Substitutions in a minibinder for restriction endonuclease subunit R

The starting design is an 84-residue helical minibinder. It sits against a patch of strands and loops on restriction endonuclease subunit R from a Bacteroidota bacterium, shown here as what may be a single domain.

Target sequence: MQLHFSNYSIRTRSGEKEEVWDIIRRRWVALTPEEWVRQHLLHYFVHDLHFPAGRVAVEKQVVVNGLKKRTDILLFDQEARPLLLVECKSPDVPLTDQTFRQAAIYNLEWKVPFMMISNGHSHYCAAIDHEAQSFTMLEGLPELA

Starting design: EISFFEAFDDDLVLDIKLYEEMRKYIKLIFKLGESLSPEERIEAQLKVLKEFEKEQKEKGKEPNKAVEKMIKNLEKYLKELKSQ

The two are predicted to dock like this:
């Protein structure tokens, strides 16, 4: 699928290392290629899609049935249920069906209805059928808010 | 615009069972965050979490260590905001 990023006012600063401002965690974090993708996606969700920042979790540890993982981005619906799980990759990482399938494993455990993976220029999104343990590729993001 | 999830630190785990017990309270936090200043939102989050603790105690349940950590983290953050 295709996403068009606006020209966001993403804050950066230079010091002993490059840093970027995280609008969700409200702190400076190391500027890596993956972090740059994550910040673009966060700006996309909050500013272009108008998704409430208060319903976003960034890089939090999650446990379902004893399996522990750190999420990249997790959006919650207005009922406080998980809605969209997003995995961010460096632009240099090719996106594959295997990468997407690995993200689906975590979704099956928490039963998140939608999944997305992005390396900043290629994006995939799917609806997850938890009963059938299958997924359907989408041509765009579902309605989130 | 402070996400509720900032009460979790790297060592705290988002446990799905705890989350489901708290979900009605988390819904209130989601609604409050839309209109409040950062300081006011943290104060409201603390009030909601303490109500959750009171409800659990009235049901005879032991204090939840993850919820205690969330409250402690929010109190620390509130103190930092007030000192600016």
């Amino acid at each position: 699928m295709q996403l068009h990023f606006s020209n966001y006012s993403i804050r950066t600063r230079s010091g002993e290392k490059e840093e970027v401002w995280d609008i969700i965690r409200r702190r400076w974090v190391a500027l890596t290629p993956e972090e740059w993708v994550r910040q673009h996606l966060l700006h996309y969700f909050v500013h272009d899609l108008h998704f409430p920042a208060g319903r976003v979790a960034v890089e939090k540890q999650v446990v379902v049935n004893g399996l522990k993982k750190r999420t990249d981005i997790l959006l919650f619906d207005q009922e406080a249920r998980p809605l969209l799980l997003v995995e961010c990759k460096s632009p240099d990482v090719p996106l594959t069906d295997q990468t997407f399938r690995q993200a689906a494993i975590y979704n099956l455990e928490w039963k998140v209805p939608f999944m997305m993976i992005s390396n900043g220029h290629s994006h995939y999104c799917a609806a997850i059928d938890h009963e059938a343990q299958s997924f359907t590729m989408l041509e765009g993001l579902p309605e989130l808010a | 615009e402070i996400s509720f999830f900032e009460a979790f630190d790297d060592d705290l785990v988002l446990d799905i069972k705890l989350y489901e017990e708290m979900r009605k309270y988390i819904k209130l936090i989601f609604k409050l965050g839309e209109s409040l200043s950062p300081e006011e939102r943290i104060e409201a989050q603390l009030k909601v979490l303490k109500e959750f603790e009171k409800e659990q105690k009235e049901k005879g349940k032991e204090p939840n260590k993850a919820v205690e950590k969330m409250i402690k983290n929010l109190e620390k953050y509130l103190k930092e905001l007030k000192s600016q």

The binder's first helix lies near target residues 54 to 60, the following loop makes backbone hydrogen bonds with the target strand at Gln61 and Val63, and the second helix covers target Phe76 and the loop around Ala80. All structures and effects here come from computer prediction, and none has been confirmed by experiment.

Each trial alters the current lead, the best design so far, and is compared with it. Substitutions always refer to the binder.

Q: In the first helix, Phe5 rests on target Val56, Ala57 and Phe76. What does F5K do?

A: It is predicted to be very harmful. The binder no longer finds a reliable placement, probably because a flexible, charged lysine is a poor replacement for a ring on this nonpolar patch.

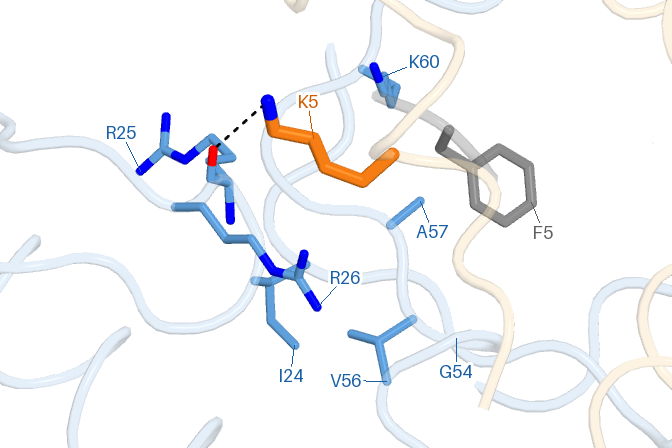
F5K near target Val56, Ala57 and Lys60, with the old side chain gray, the new one orange and target residues blue. In every panel, a dashed line is a polar contact in that particular model; the text follows the consensus of the predictions, so the two can differ.

Q: Phe8 contacts target Lys60 through side chain and backbone, Ile16 bonds to the backbone of target Val63 and touches Val64 and Trp110, and Tyr77 grazes target Arg26. How does F8D/I16V/Y77Q fare?

A: The variant is expected to be a far weaker binder. Its position is uncertain, and no single substitution can be blamed.

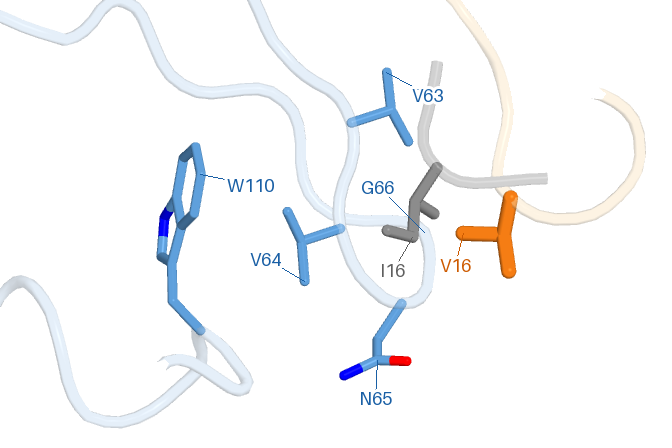
I16V beside target Val63, Val64 and Trp110.

Q: What about F5L, which puts another nonpolar residue in place of the ring on target Val56, Ala57 and Phe76?

A: This is predicted to diminish binding sharply. Leucine reaches the same residues, but binder Ile2 lets go of target Arg26, and binder Ser3 of target Gly54 and Val56. A broad, flat ring may be needed to seat this end of the binder.

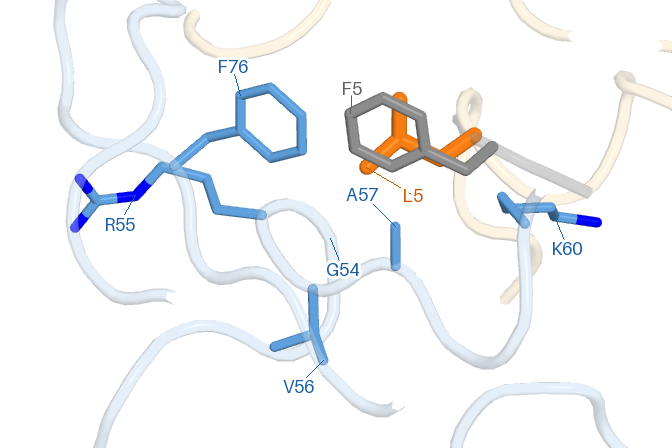
F5L with target Val56, Ala57 and Phe76.

Q: Phe5 covers that same patch, Phe30 in the second helix lies against target Arg55, Phe76 and Ala80, and Arg41 has no lasting contact. What follows from F5I/F30M/R41D?

A: A much weaker binder is expected. No dependable binding mode emerges. Removing both rings beside target Phe76 is a plausible cause, though neither change is isolated.

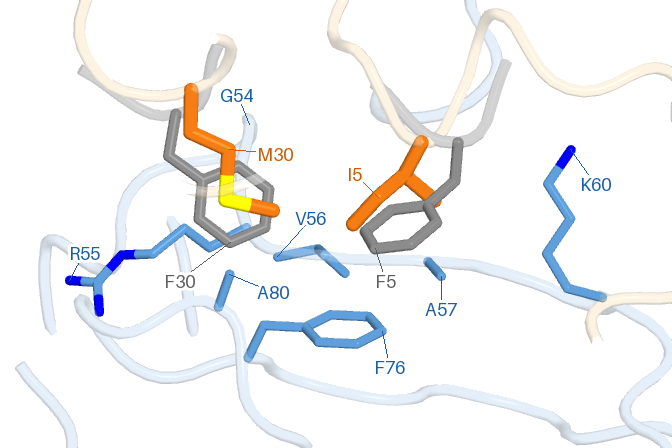
F5I and F30M around target Arg55, Ala57, Phe76 and Ala80.

Q: Phe5 and Phe30 flank target Phe76, Leu14 touches target Val62 and bonds to the backbone of Gln61 and Val63, and Ser37 makes no regular contact. How does F5L/L14F/F30Y/S37D compare?

A: The set is predicted to be strongly harmful. The complex is poorly defined, and F5L, already costly alone, could be enough to explain it.

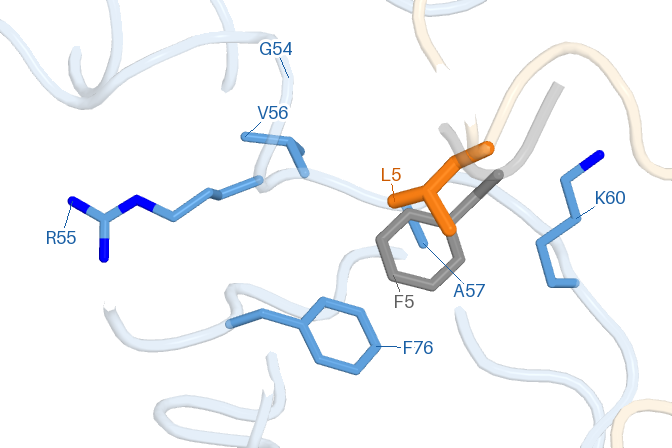
F5L near target Val56, Ala57 and Phe76.

Q: Val13, in the loop after the first helix, leans on target Val63. What happens with V13I?

A: It is predicted to be harmless, with no clear gain, so the starting design remains the current lead. Isoleucine keeps the Val63 contact and also reaches target Lys68. Binder Phe4 gains a backbone bond to target Gly54, and binder Glu6 meets target Arg26, but the added contacts bring no evident benefit.

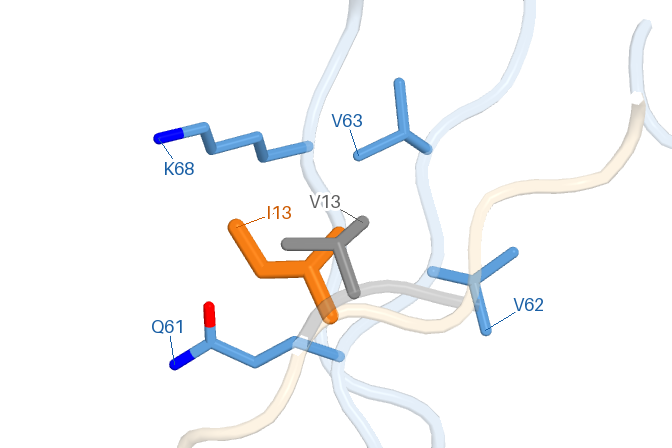
V13I beside target Val63 and Lys68.

Q: Phe8 sits against target Lys60, Asp15 brushes target Val63, and Arg41 has no regular partner. What is the effect of F8Y/D15E/R41L?

A: Predicted binding diminishes greatly. The binder has no settled position, even though the two interface changes are chemically mild. The contacts do not explain why.

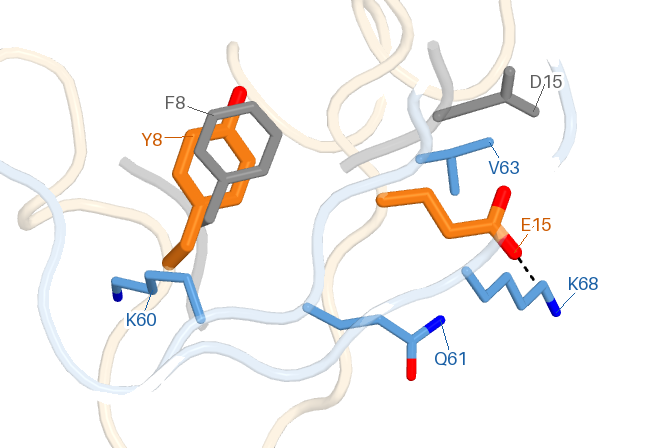
F8Y and D15E near target Lys60, Gln61 and Val63.

Q: Val13 touches target Val63, Ile16 meets target Val63, Val64 and Trp110, and Lys27 forms a salt bridge with target Glu79. What does V13D/I16E/K27A do?

A: Together these are predicted to be harmless, leaving the current lead in place. Asp13 pairs with target Lys68, Glu16 touches target Val64 and bonds to the backbone of Asn65, and Ala27 still touches target Glu79. These new polar contacts may offset the lost salt bridge and the lost backbone bond from binder Leu14 to target Gln61.

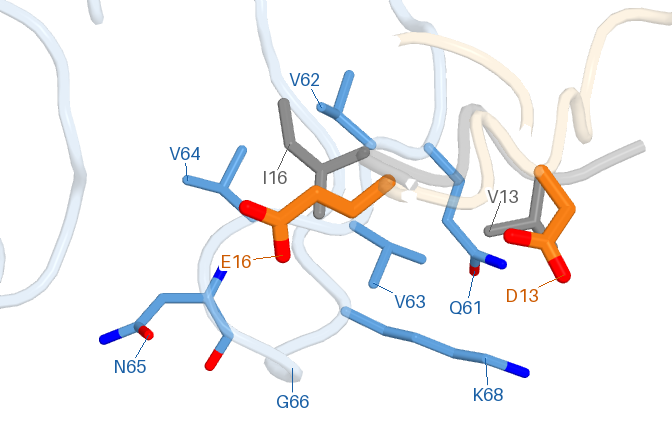
I16E and V13D along target Val63, Val64, Asn65 and Lys68.

Q: Phe5 and Phe30 both meet target Phe76, Glu51 has no lasting contact, and Tyr77 only skims target Arg26. How does F5L/F30Y/E51K/Y77F fare?

A: It is expected to be a far weaker binder. It docks differently, with Leu5 and Tyr30 disengaged and Lys51 meeting target Tyr106 and Glu109. The new salt bridge to Glu109 seems a poor exchange for the original interface.

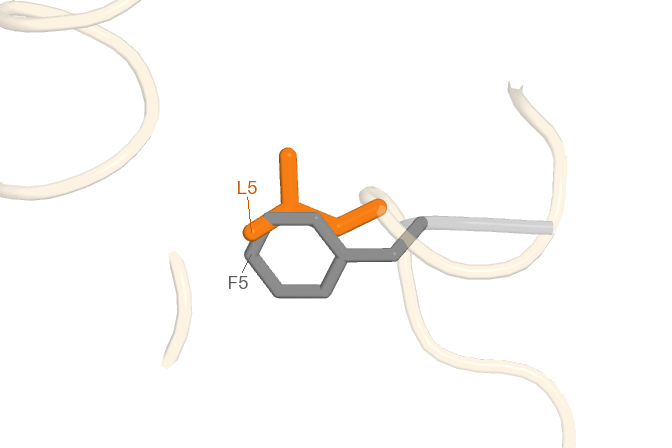
F5L, with the old binder laid onto the new pose and no target residue close enough to draw.

Q: Phe30 lies against target Arg55, Phe76 and Ala80. What does F30Y do alone?

A: This substitution is predicted to be plainly harmful. Tyrosine keeps Arg55 and Ala80 but loses Phe76. Its hydroxyl may fit poorly here and shift the ring.

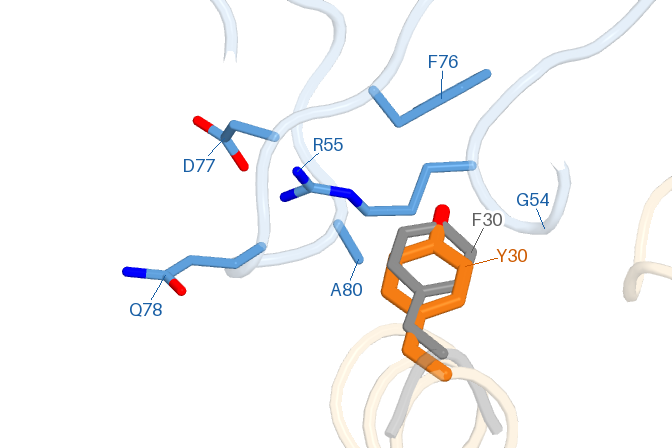
F30Y among target Arg55, Phe76 and Ala80.

Q: Phe5 covers target Val56, Ala57 and Phe76, and Phe8 meets target Lys60. Arg23 bonds to the backbone of target Glu79 and touches Ala80 and the like-charged Arg81. What comes of F5R/F8Y/R23L?

A: The combination is predicted to diminish binding severely. No trustworthy complex forms. Arginine at position 5 may suffer as lysine does, but the other substitutions could contribute.

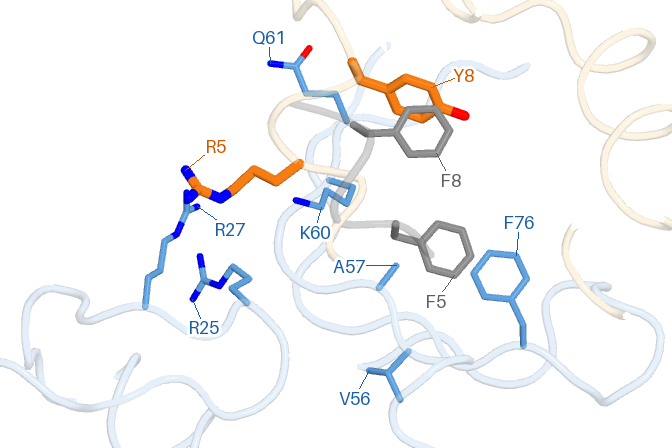
F5R and F8Y near target Ala57, Lys60 and Phe76, with the variant laid onto the earlier design's pose.

Q: Glu6 touches target Arg25, Phe8 meets target Lys60, Leu14 runs along target Gln61 to Val63, and Tyr77 grazes target Arg26. How does E6H/F8L/L14Q/Y77A compare?

A: A far weaker binder is expected, and its placement is unresolved. Losing an acid beside target Arg25 and Lys60 might matter, but the effects cannot be separated.

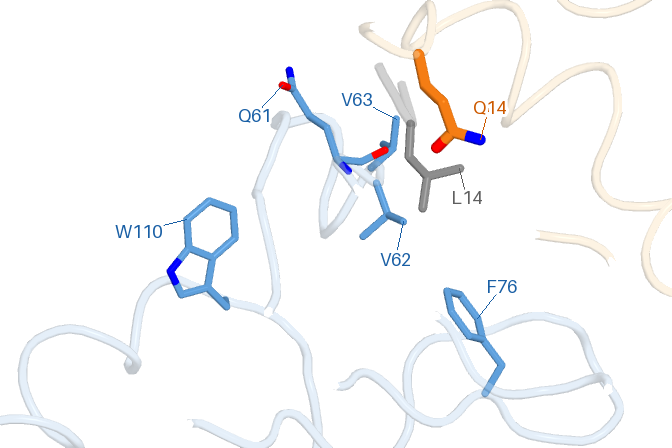
L14Q beside target Gln61, Val62 and Val63.

Q: Ile2 touches target Arg26, Phe5 covers target Val56, Ala57 and Phe76, Ile16 meets target Val63, Val64 and Trp110, and Lys27 pairs with target Glu79. What does I2R/F5Y/I16E/K27A do?

A: The set is predicted to boost binding and becomes the current lead. Tyr5 lies on target Arg55, Ala57 and Phe76, and Arg2 stays against target Arg26 despite their like charges. Glu16 skims target Val63, Asn65 and Gly66, while Ala27 touches target Glu79.

Elsewhere, binder Phe4 gains a backbone bond to target Gly54, binder Phe30 reaches target Gln78, and binder Lys31 pairs with target Glu79. Keeping a ring at position 5 probably preserves the fit, though the gain belongs to the whole set.

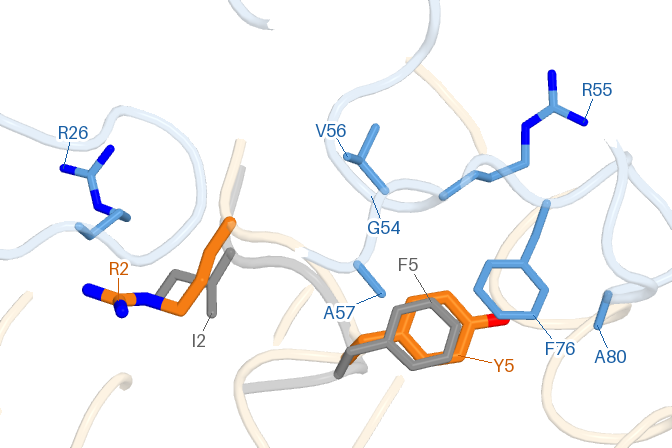
F5Y and I2R with target Arg26, Arg55, Ala57 and Phe76.

Q: Ala66, in the fourth helix, has no regular contact with the target. What happens with A66I?

A: It is predicted to be helpful and joins the current lead. Ile66 does not engage the target either, yet binder Asp9 gains a backbone bond to target Lys60, and binder Leu12 touches Lys60 and bonds to the backbone of target Gln61. The larger side chain may adjust the binder's internal packing and so reposition this loop.

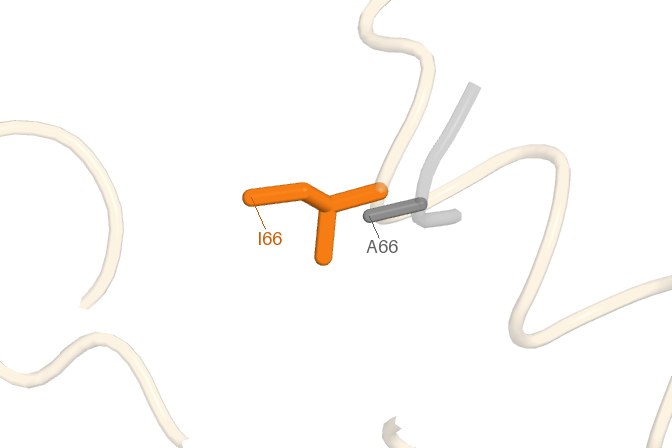
A66I, with no target residue close enough to draw.

Q: In the current lead, Lys31 no longer keeps a consistent target contact. What does K31Y do?

A: The variant is expected to be a weaker binder. Tyr31 finds no partner, so the effect appears indirect. Binder Glu16 gains a bond to the backbone of target Asn65 but loses a salt bridge with target Lys111. Binder Leu12 loses its bond to target Gln61, and binder Arg23 its packing against target Glu79.

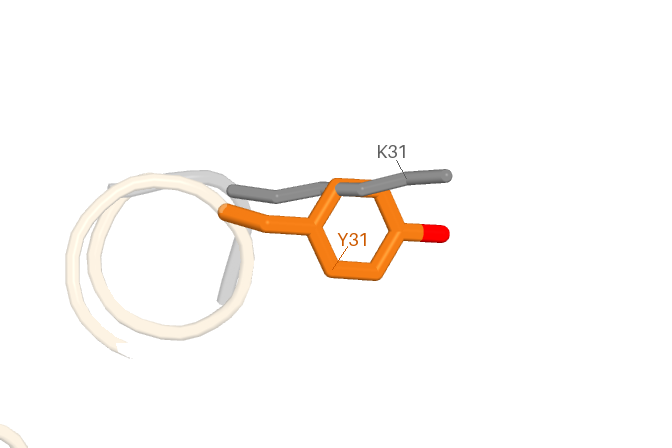
K31Y, with no target residue near enough to show.

Q: Phe4 bonds to the backbone of target Gly54, Glu6 touches target Arg25 and pairs with Lys60, and Phe8 now just grazes Lys60. Leu14 touches target Val62 and Phe76 and bonds to the backbone of Val63. How does F4M/E6G/F8M/L14P fare?

A: It is predicted to be very harmful, and no stable placement appears. Proline lacks the backbone NH used in strand pairing, while glycine removes the salt bridge and may loosen the helix. Either could contribute.

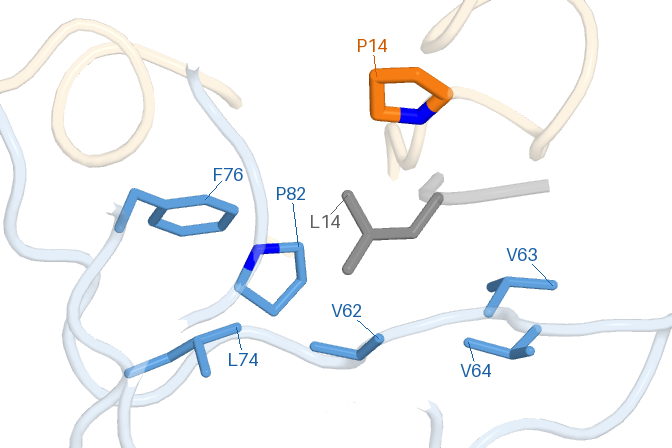
L14P near target Val62, Val63 and Phe76, with the variant laid onto the earlier design's pose.

Q: Phe8 grazes target Lys60, Leu14 meets target Val62, Val63 and Phe76, and Lys31 has no consistent partner. What follows from F8V/L14S/K31Y?

A: A stronger binder is expected, and this becomes the current lead. Ser14 bonds to the backbone of target Gln61, while Val8 and Tyr31 have no lasting contacts. Binder Asp9 and Leu12 release target Lys60, which now pairs with binder Asp10 and touches binder Val13. Binder Glu6 also reaches target Ile24.

The loop seems to settle into a new arrangement. Since K31Y alone is predicted to be harmful, its effect is either outweighed or changed by its companions.

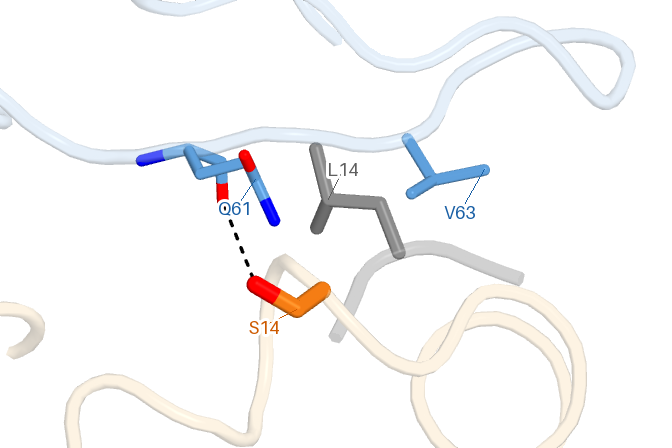
L14S beside target Gln61 and Val63, with the old binder laid onto the new pose.

Q: Phe4 bonds to the backbone of target Gly54, and Glu6 touches target Ile24 and Arg25 and pairs with Lys60. Tyr19 rests on target Phe76 and Ala80 and bonds to the Ala80 backbone. What does F4I/E6I/Y19E do?

A: It is predicted to diminish binding greatly. The docking becomes unreliable, perhaps because a salt bridge disappears while a charge replaces the ring beside target Phe76.

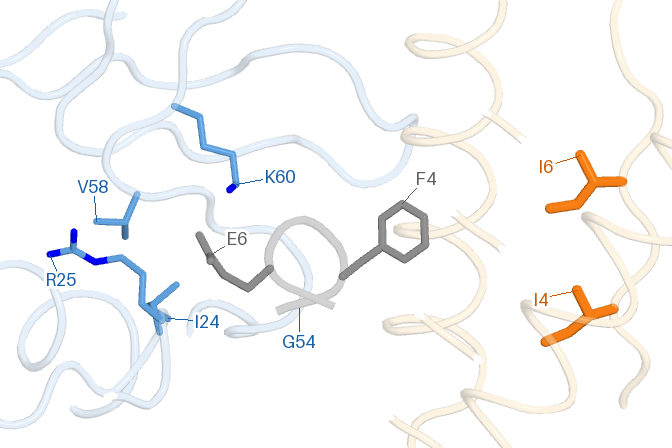
E6I and F4I near target Ile24, Arg25, Gly54 and Lys60, with the variant laid onto the earlier design's pose.

Q: Tyr5 lies on target Arg55, Ala57 and Phe76, Tyr19 on target Phe76 and Ala80, Ala27 on target Glu79, and Phe30 on target Arg55, Gln78 and Ala80. How does Y5F/Y19H/A27G/F30Y compare?

A: This variant is expected to be a much weaker binder, with no well-defined position. F30Y is unfavorable alone in the starting design, histidine may miss the bond that Tyr19 makes, and glycine may destabilize the second helix. Their shares are unknown.

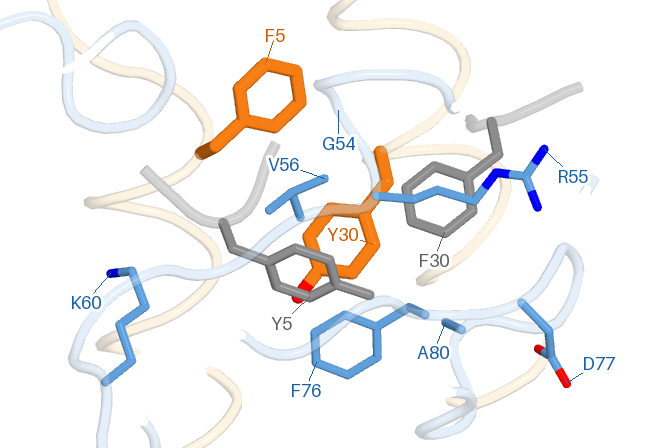
Y5F and F30Y around target Arg55, Phe76 and Ala80.

The best design overall carries I2R/F5Y/F8V/L14S/I16E/K27A/K31Y/A66I. It is expected to be a far stronger binder than the start, and its interface is predicted with confidence.

Final design: ERSFYEAVDDDLVSDEKLYEEMRKYIALIFYLGESLSPEERIEAQLKVLKEFEKEQKEKGKEPNKIVEKMIKNLEKYLKELKSQ

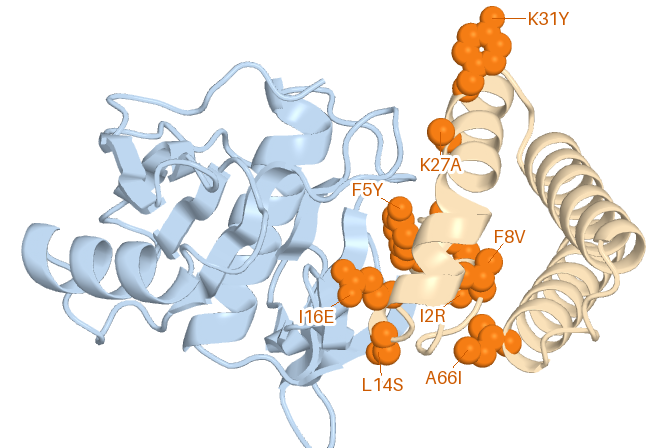
The whole final complex, with the target pale blue, the binder pale orange and side chains that differ from the start shown as orange spheres.

The predictions favor a binder that covers the target's Ala57, Phe76 and Ala80 surface with aromatic rings. The evidence is clearest at binder position 5, where the leads carry phenylalanine or tyrosine, and at position 30, where phenylalanine is preferred to tyrosine. Tyr19 adds packing and a hydrogen bond to target Ala80, although it is never tested alone.

Around these rings, the favored design places acidic Glu6 and Asp10 against target Lys60. It also hydrogen-bonds to the target backbone, reaching Gly54 and Val56 from its N-terminal residues, Gln61 to Gly66 through Val13, Ser14 and Glu16, and Glu79 through Arg23. Position 27 can be as small as alanine, and isoleucine is favored over alanine at position 66, away from the interface.

The predictions argue against aliphatic or positively charged side chains at position 5, tyrosine at position 30, and K31Y on its own. With less certainty, they discourage removing Glu6 or Tyr19 and putting proline in the loop that pairs with the target strand.